Student: I'd like to learn what makes a binder better against this target, a lactoylglutathione lyase-like protein from a Deltaproteobacteria bacterium. The two chains are these.
Target: MGQALGGKVRLPPLAQVGMVVKDIDKVTEFYSATLGIGPWEIREGESEAKARGNTYRYKTKTAFAQLGPITLELFQIVEGRSPVHAEFLEKKGEGVHHLGFYVSEEEKEQMIAVLSDIGVGVAQSAKVNGRGSNAFIDTENVGGLFFELIARRKE
Starting binder, 65 residues: MTITEFLMEEKNIYTLIYWYSNYDDDGLRSVRLRHKKTGDRLIVYYDKDNEIVKIEELKPLFKLR

Predicted structure:
């Protein structure tokens, strides 16, 4: 837990570091061969997200590996557009895009409500087909990173 | 030979880089392996019974030496 006093929400322990990359095949092989990060699980799929009042659909390739106590996620857009990922890649290139935190659906809703009361919105959110949801908190303009609340029912 | 037997037998020669969670349109899943010494790559395809169907050999993606 980061803050006990002064903060408006209490984040759980860090669970995920997410990176936006251009070529998962190259990055997974390079990280495995040079830094021993892997093996990776690759997932491909379609997603739908809401950002700034609009709905976006896109196809993704994602790779997951354990990195000590956290999961390292590599995120690649294959088709379409995910605003928070695409805008990051366009402005900053490949890199660490977000820090992710596992919460319940109820905790996510409560945290979002608290943040909304102080003027901090959600940059992008999605429902994961039948298994959960996520929300990127609108924090990039201060510190350069998104903070993602990840609600899942199981792994 | 199953994918599990292959990976166990080859673990000292090849590093498992990644596997796909999804079956492709032909009903196959695959893993990607990298030779520990040379960087030569394999894609090993296997079916729903975990039996290996096909192995592809590929050149390294980058040079480390």
């Amino acid at each position: 837990m980061g803050q006990a006093l002064g903060g408006k929400v209490r984040l759980p322990p860090l669970a995920q570091v997410g990176m936006v990359v251009k070529d998962i095949d190259k990055v997974t092989e390079f990280y495995s061969a040079t830094l021993g990060i892997g093996p990776w699980e690759i997932r491909e799929g379609e997603s739908e997200a809401k950002a700034r009042g609009n709905t976006y659909r896109y196809k993704t390739k994602t790779a997951f590996a354990q990195l000590g106590p956290i999961t390292l996620e590599l995120f690649q857009i294959v088709e379409g557009r995910s605003p928070v990922h695409a805008e990051f890649l366009e402005k900053k290139g490949e890199g660490v895009h977000h820090l992710g935190f596992y919460v319940s659906e109820e905790e996510k809703e409560q945290m979002i409500a608290v943040l909304s009361d102080i003027g901090v919105g959600v940059a992008q959110s999605a429902k994961v087909n039948g298994r959960g949801s996520n929300a990127f908190i609108d924090t990039e303009n201060v510190g350069g990173l998104f903070f993602e609340l990840i609600a899942r029912r199981k792994e | 030979m199953t994918i599990t037997e292959f990976l166990m037998e080859e673990k000292n020669i090849y590093t498992l880089i990644y596997w796909y969670s999804n079956y492709d349109d032909d009903g196959l899943r695959s893993v990607r392996l990298r030779h520990k010494k040379t960087g030569d790559r394999l894609i090993v395809y296997y079916d729903k019974d975990n039996e290996i169907v096909k192995i592809e050999e590929l050149k390294p993606l980058f040079k480390l030496r």
How does the starting design sit?

Tutor: The structures and outcomes here are all computed: we are discussing forecast shifts in binding, and nobody has measured one. In the model, the binder's first strand, L16 to Y20, runs along the target's strand at W40 to I42, joined by backbone H-bonds from I17 and W19. Next to that strand lies a target helix carrying D25, E29 and A33. Binder R34 and R41 both form salt bridges with target E29, while L61, F62 and L64, near the binder's C-terminus, cover the helix.

Student: The first round combines S21G/L61E/L64A. S21 H-bonds to target E41 and I42, L61 packs against D25 and E29, and L64 touches T34. What happens?

Tutor: The trio is predicted to diminish binding, so the start remains the incumbent. The model settles on no reliable pose, leaving no new contacts to read. One plausible factor is E61, which would put a negative charge where L61 met the target's acidic D25 and E29, but the three changes can't be separated.

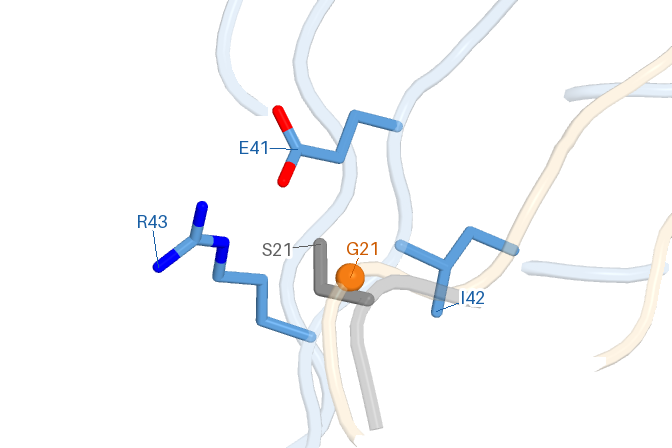
Close-up of S21G, with the old side chain in gray, the new one in orange and the target's E41, I42 and R43 in blue. Here and below, any dashes link polar atoms that lie close in one sampled model; some don't hold up in repeat predictions, and the text doesn't count them.

Student: Next is R34Q alone. R34 has its salt bridge with target E29 and also packs on A33. Does glutamine do the job?

Tutor: Computed binding goes down, and R34 stays. Again there is no dependable pose to inspect. Glutamine is polar but uncharged, so it can't form a salt bridge with E29, which probably matters.

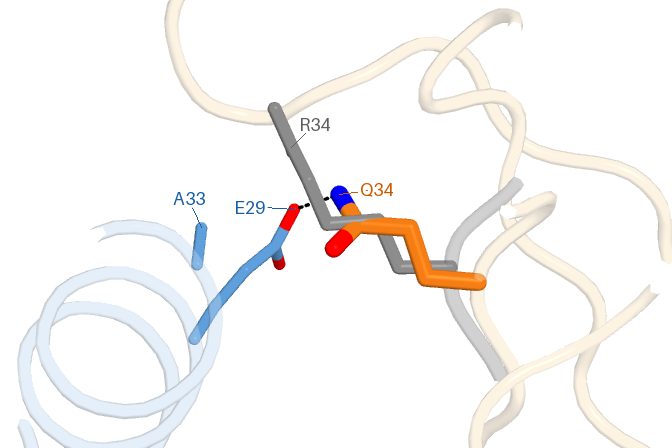
Close-up of R34Q beside the target's E29 and A33.

Student: Then Y18M/N22D/F62L, still on the starting design. Y18 H-bonds to target D25 and lies against D25, W40 and I42; N22 only grazes E44; F62 covers E29 and F30.

Tutor: This one comes out behind in the prediction, and the incumbent is unchanged. M18 keeps W40 and I42 and reaches T28, but has no H-bond to D25. L62 still covers E29 and F30 and adds K26, while D22 makes no more of E44 than N22 did. Losing the tyrosine's polar contact may contribute, though the three replacements are tangled together.

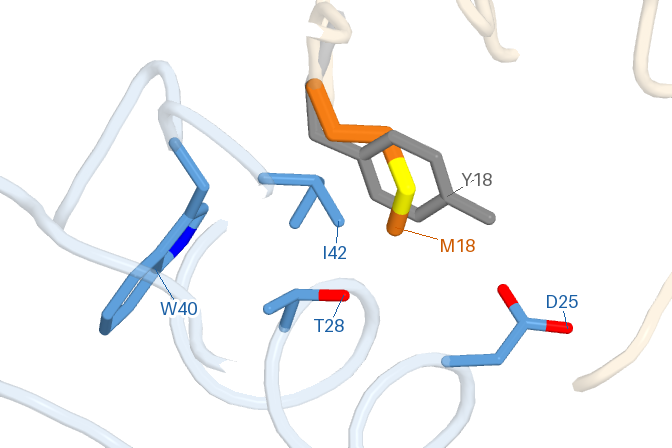
Close-up of Y18M with the target's D25, T28, W40 and I42.

Student: Now a single replacement, I17V. I17 packs on target T28 and E29, and its backbone H-bonds with W40. It means losing one carbon.

Tutor: It is predicted to boost binding, and V17 enters the incumbent. The backbone H-bond with W40 survives, and V17 touches S32 as well as T28 and E29. Binder R34 also gains an H-bond to S32. Perhaps the smaller side chain lets the strand and helix fit together more comfortably.

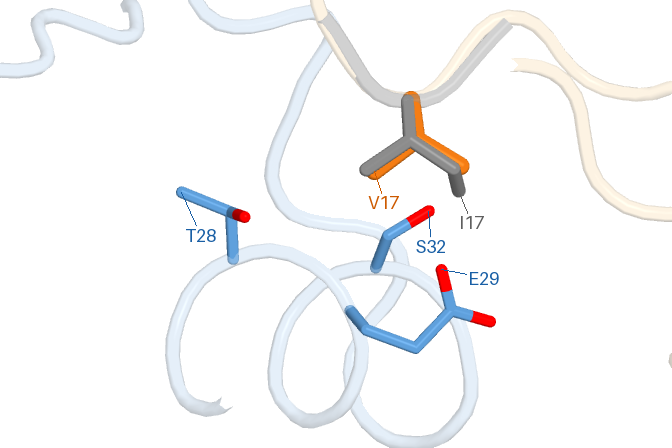
Close-up of I17V facing the target's T28, E29 and S32.

Student: The following round tries V17L at that same spot, against the same three helix residues.

Tutor: V17L is strongly disfavored by the calculation, so valine stays. No trustworthy pose emerges. Leucine is as greasy as isoleucine but differently branched, so shape, rather than hydrophobicity, is the likelier problem.

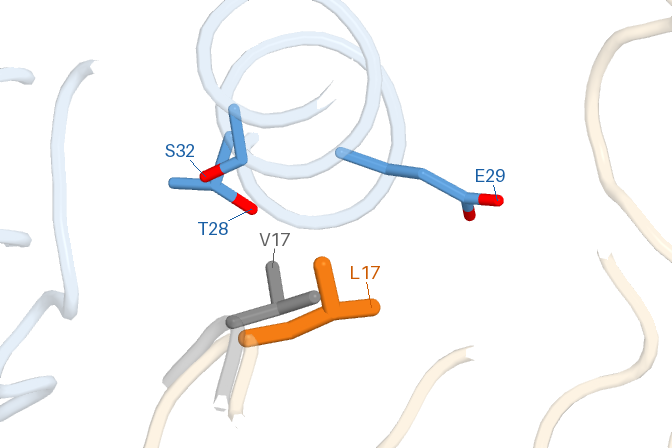
Close-up of V17L with the target's T28, E29 and S32.

Student: M8E next. M8 is in the binder's first helix and has no steady contact with the target.

Tutor: It is predicted to be tolerated, with essentially no change, and M8 is kept. E8 has no steady target contact either, which fits a position away from the interface.

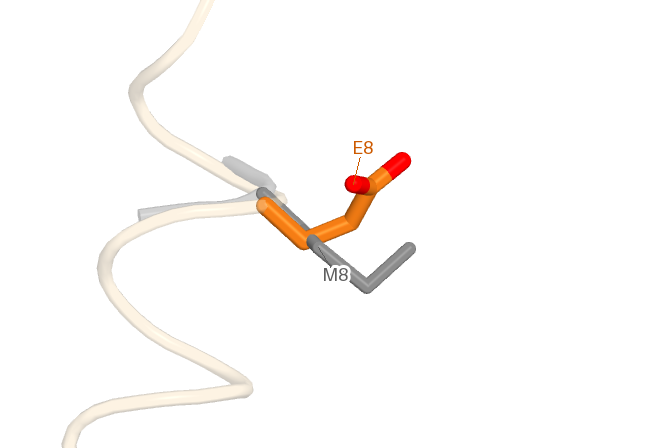
Close-up of M8E, with no target residue close enough to be drawn.

Student: Then Y20V/R34A/L64A. Y20 packs on target I42, E44 and K61 and H-bonds to K61. R34 bridges to E29 and H-bonds to S32, and L64 rests on T34.

Tutor: Computed binding falls, and the incumbent holds. V20 touches only I42, while A34 and A64 have no steady target contact. R41 picks up a salt bridge with E29, apparently not enough to compensate. The loss of contacts at all three positions fits the result, but their shares are unknown.

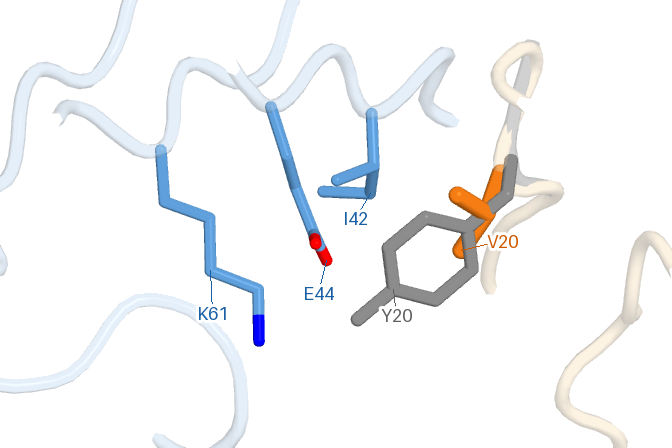
Close-up of Y20V with the target's I42, E44 and K61.

Student: What about L64Y alone? L64 packs on target T34.

Tutor: The prediction barely moves, so L64 stays. Y64 H-bonds to E29 and packs on A33 instead of T34. One set of contacts seems to be traded for another of similar worth.

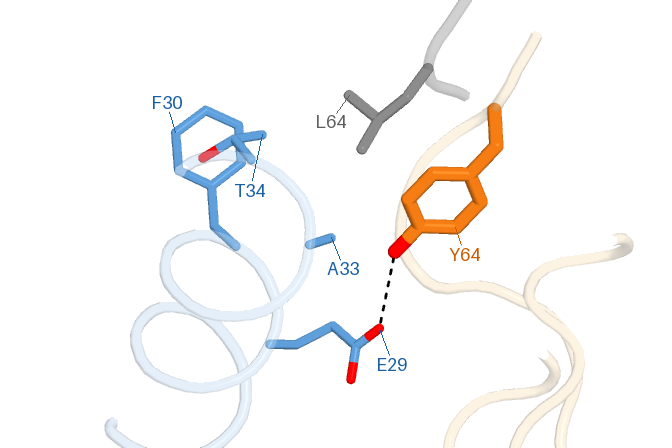
Close-up of L64Y near the target's E29, F30, A33 and T34.

Student: V17E/Y18E/R34D makes three acidic residues. V17 lies against T28, E29 and S32; Y18 H-bonds to D25 and packs on W40 and I42; R34 bridges to E29.

Tutor: The set is predicted to be severely damaging, and nothing is carried forward. The model offers no credible pose. Negative charges facing the target's D25 and E29 should repel, though the round can't say which replacement hurts most.

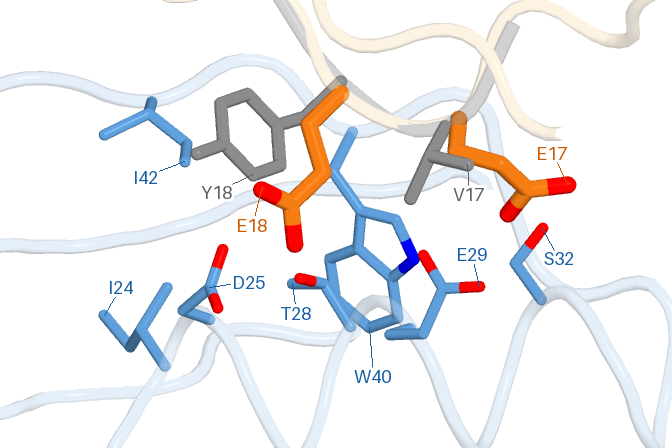
Close-up of V17E and Y18E, laid onto the earlier design's pose, with the target's I24, D25, T28, E29, S32, W40 and I42.

Student: R41M is on its own. R41 now forms a salt bridge with target D25 and packs on E29.

Tutor: It is predicted to diminish binding, so R41 remains. M41 still packs on E29 but can't form a salt bridge. R34's bridge to E29 disappears too, as does V17's packing on T28 and S32, despite new contacts from L61 and F62. Removing a positive charge from an acidic patch is a likely cause.

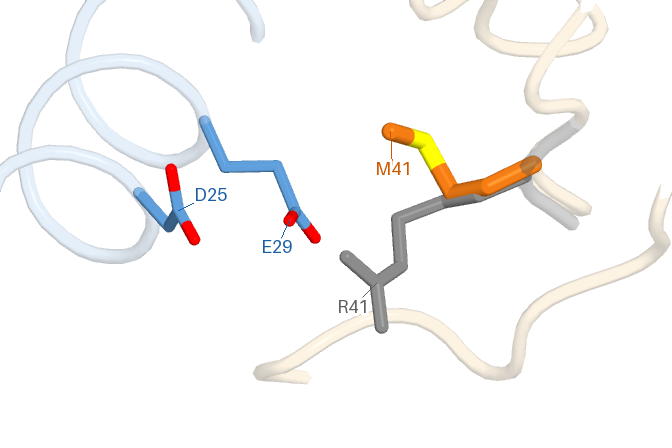
Close-up of R41M with the target's D25 and E29.

Student: Now Y18A/S21P/F62V. Y18 H-bonds to D25, S21 bonds with I42 through both backbone and side chain, and F62 packs on K26, E29 and F30.

Tutor: This falls far behind in the prediction, and the incumbent stands. There is no pose firm enough to interpret. Proline lacks the backbone N–H of other residues, so P21 may disturb the pairing with I42, but the other two changes could matter as well.

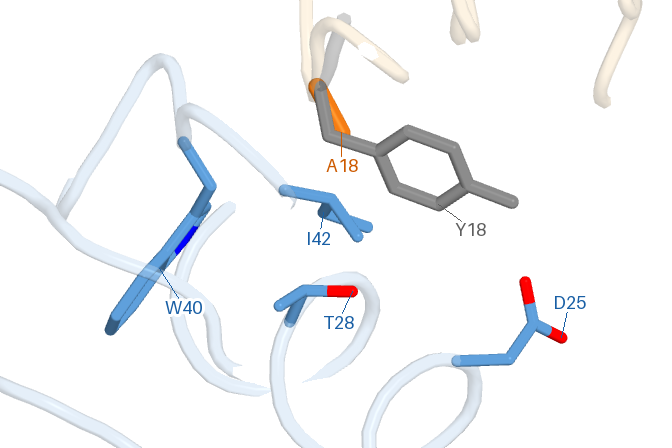
Close-up of Y18A, laid onto the earlier design's pose, with the target's D25, T28, W40 and I42.

Student: R32Y next. R32 has a salt bridge with target D25.

Tutor: The calculation disfavors it, and R32 stays. Y32 only brushes E29. Tyrosine can't replace the arginine's charge opposite D25, which is probably the cost.

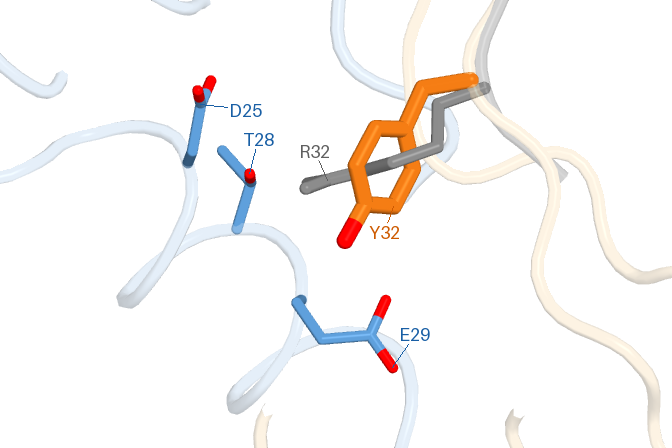
Close-up of R32Y with the target's D25, T28 and E29.

Student: Y18A returns, this time as Y18A/W19F/F62I. W19 has backbone H-bonds with W40 and I42 and packs on E41; Y18 and F62 touch what they did before.

Tutor: The combination is predicted to be advantageous and becomes the incumbent. A18 still packs on W40 and I42, F19 keeps both backbone H-bonds, and I62 is left with F30. Y20 now H-bonds to D25, as Y18 used to, though it gives up its H-bond to K61. Slimmer side chains may suit this strand, but no single replacement earns the credit. So Y18A isn't ruinous in every setting.

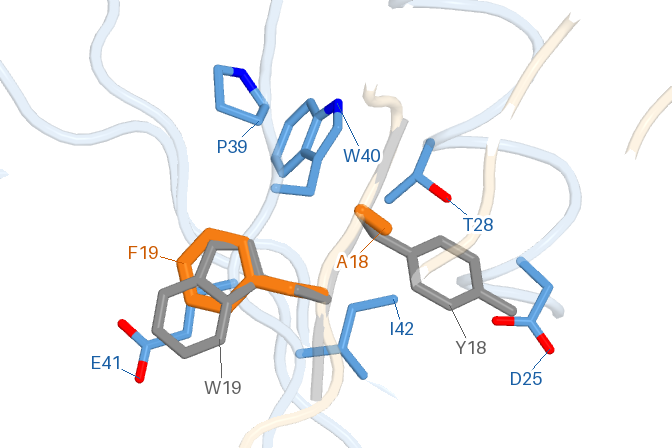
Close-up of Y18A and W19F with the target's D25, T28, P39, W40, E41 and I42.

Student: Then E10Q/S21L/V31A. Only S21 has steady target contacts: an H-bond to E41 and a backbone one with I42.

Tutor: Computed binding goes up, and all three are carried forward. L21 keeps the backbone H-bond and packs on E41 and R43, while Q10 and A31 stay clear of the target. Y20 recovers its H-bond to K61, although F19 loses its packing on W40 and E41. L21's larger hydrophobic surface is a reasonable explanation, but not an isolated one.

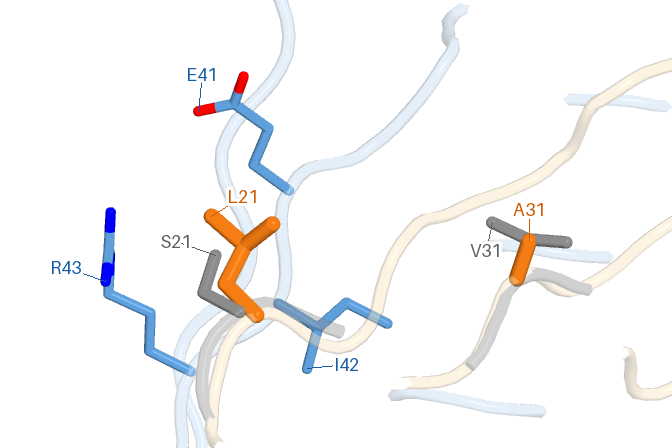
Close-up of S21L and V31A with the target's E41, I42 and R43.

Student: L21S/D26E/I62V partly reverses that. L21 packs on E41 and R43, D26 touches nothing steadily, and I62 packs on E29 and F30.

Tutor: It comes out behind, so L21, D26 and I62 remain. S21 regains its H-bond to E41 but loses the packing, and V62 touches the same residues as I62. Y20 also lets go of K61. The reduced packing at 21 may explain part of this, again without proof.

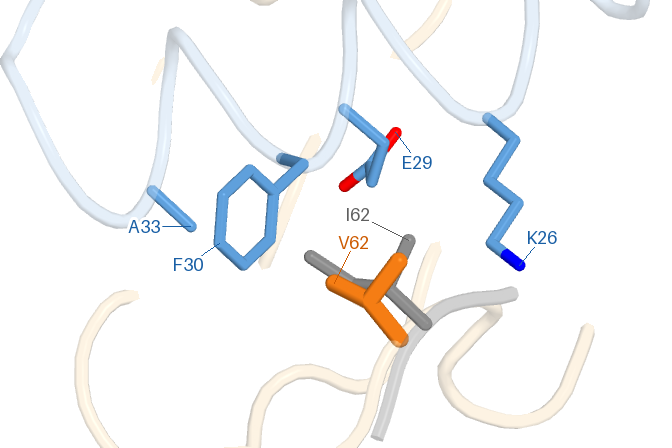
Close-up of I62V with the target's K26, E29, F30 and A33.

Student: And R34K, which keeps the positive charge? R34 bridges to E29, H-bonds to S32 and packs on S32 and A33.

Tutor: Computed binding drops sharply, and R34 stays. K34 keeps the salt bridge but loses S32 and A33, and V17 and I62 both lose E29. Charge alone seems insufficient here; arginine's larger, multi-bonding head group is probably useful.

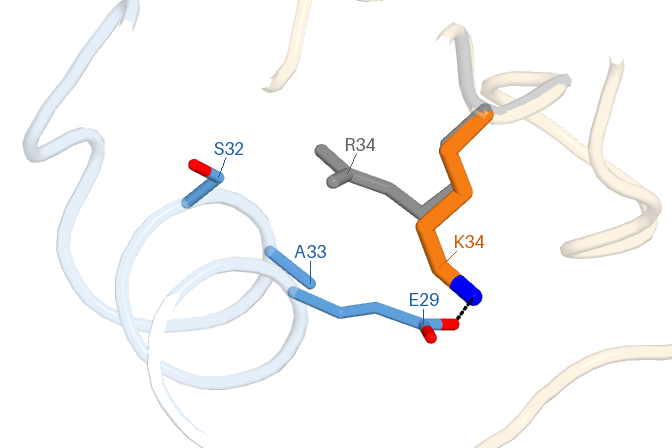
Close-up of R34K with the target's E29, S32 and A33.

Student: So which design stands at the end?

Tutor: The incumbent from the S21L round, which carries E10Q, I17V, Y18A, W19F, S21L, V31A and F62I. It is predicted to bind far better than the start, in a confidently modelled pose.
Best design: MTITEFLMEQKNIYTLVAFYLNYDDDGLRSARLRHKKTGDRLIVYYDKDNEIVKIEELKPLIKLR

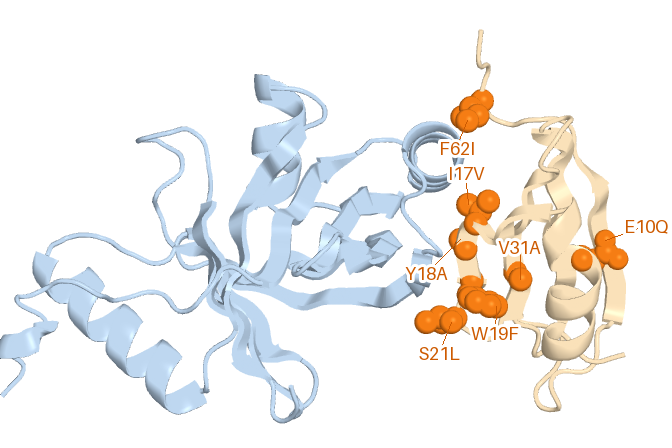
The whole final complex, with the target in pale blue, the binder in pale orange and the side chains that differ from the start as orange spheres.

Student: What does this target want from a binder, then?

Tutor: The predictions favor a strand pairing with W40 to I42, with compact side chains facing the target. Valine at 17 has the clearest support: isoleucine is worse and leucine much worse. Alanine at 18 and phenylalanine at 19 work in the best design, but were never tested alone. Leucine at 21 looks better than serine, also only in combinations, and Y20 is worth keeping for I42 and K61.

Against the acidic helix, keep arginine at 32, 34 and 41. Position 34 is the strictest, since even lysine fails there in the prediction. Near the C-terminus, hydrophobic residues at 61 and 62 suit the helix, with isoleucine at 62 in the best design, while 64 accepts leucine or tyrosine. Avoid acidic residues facing D25 and E29, and be wary of proline at 21, though those warnings come mostly from combined changes.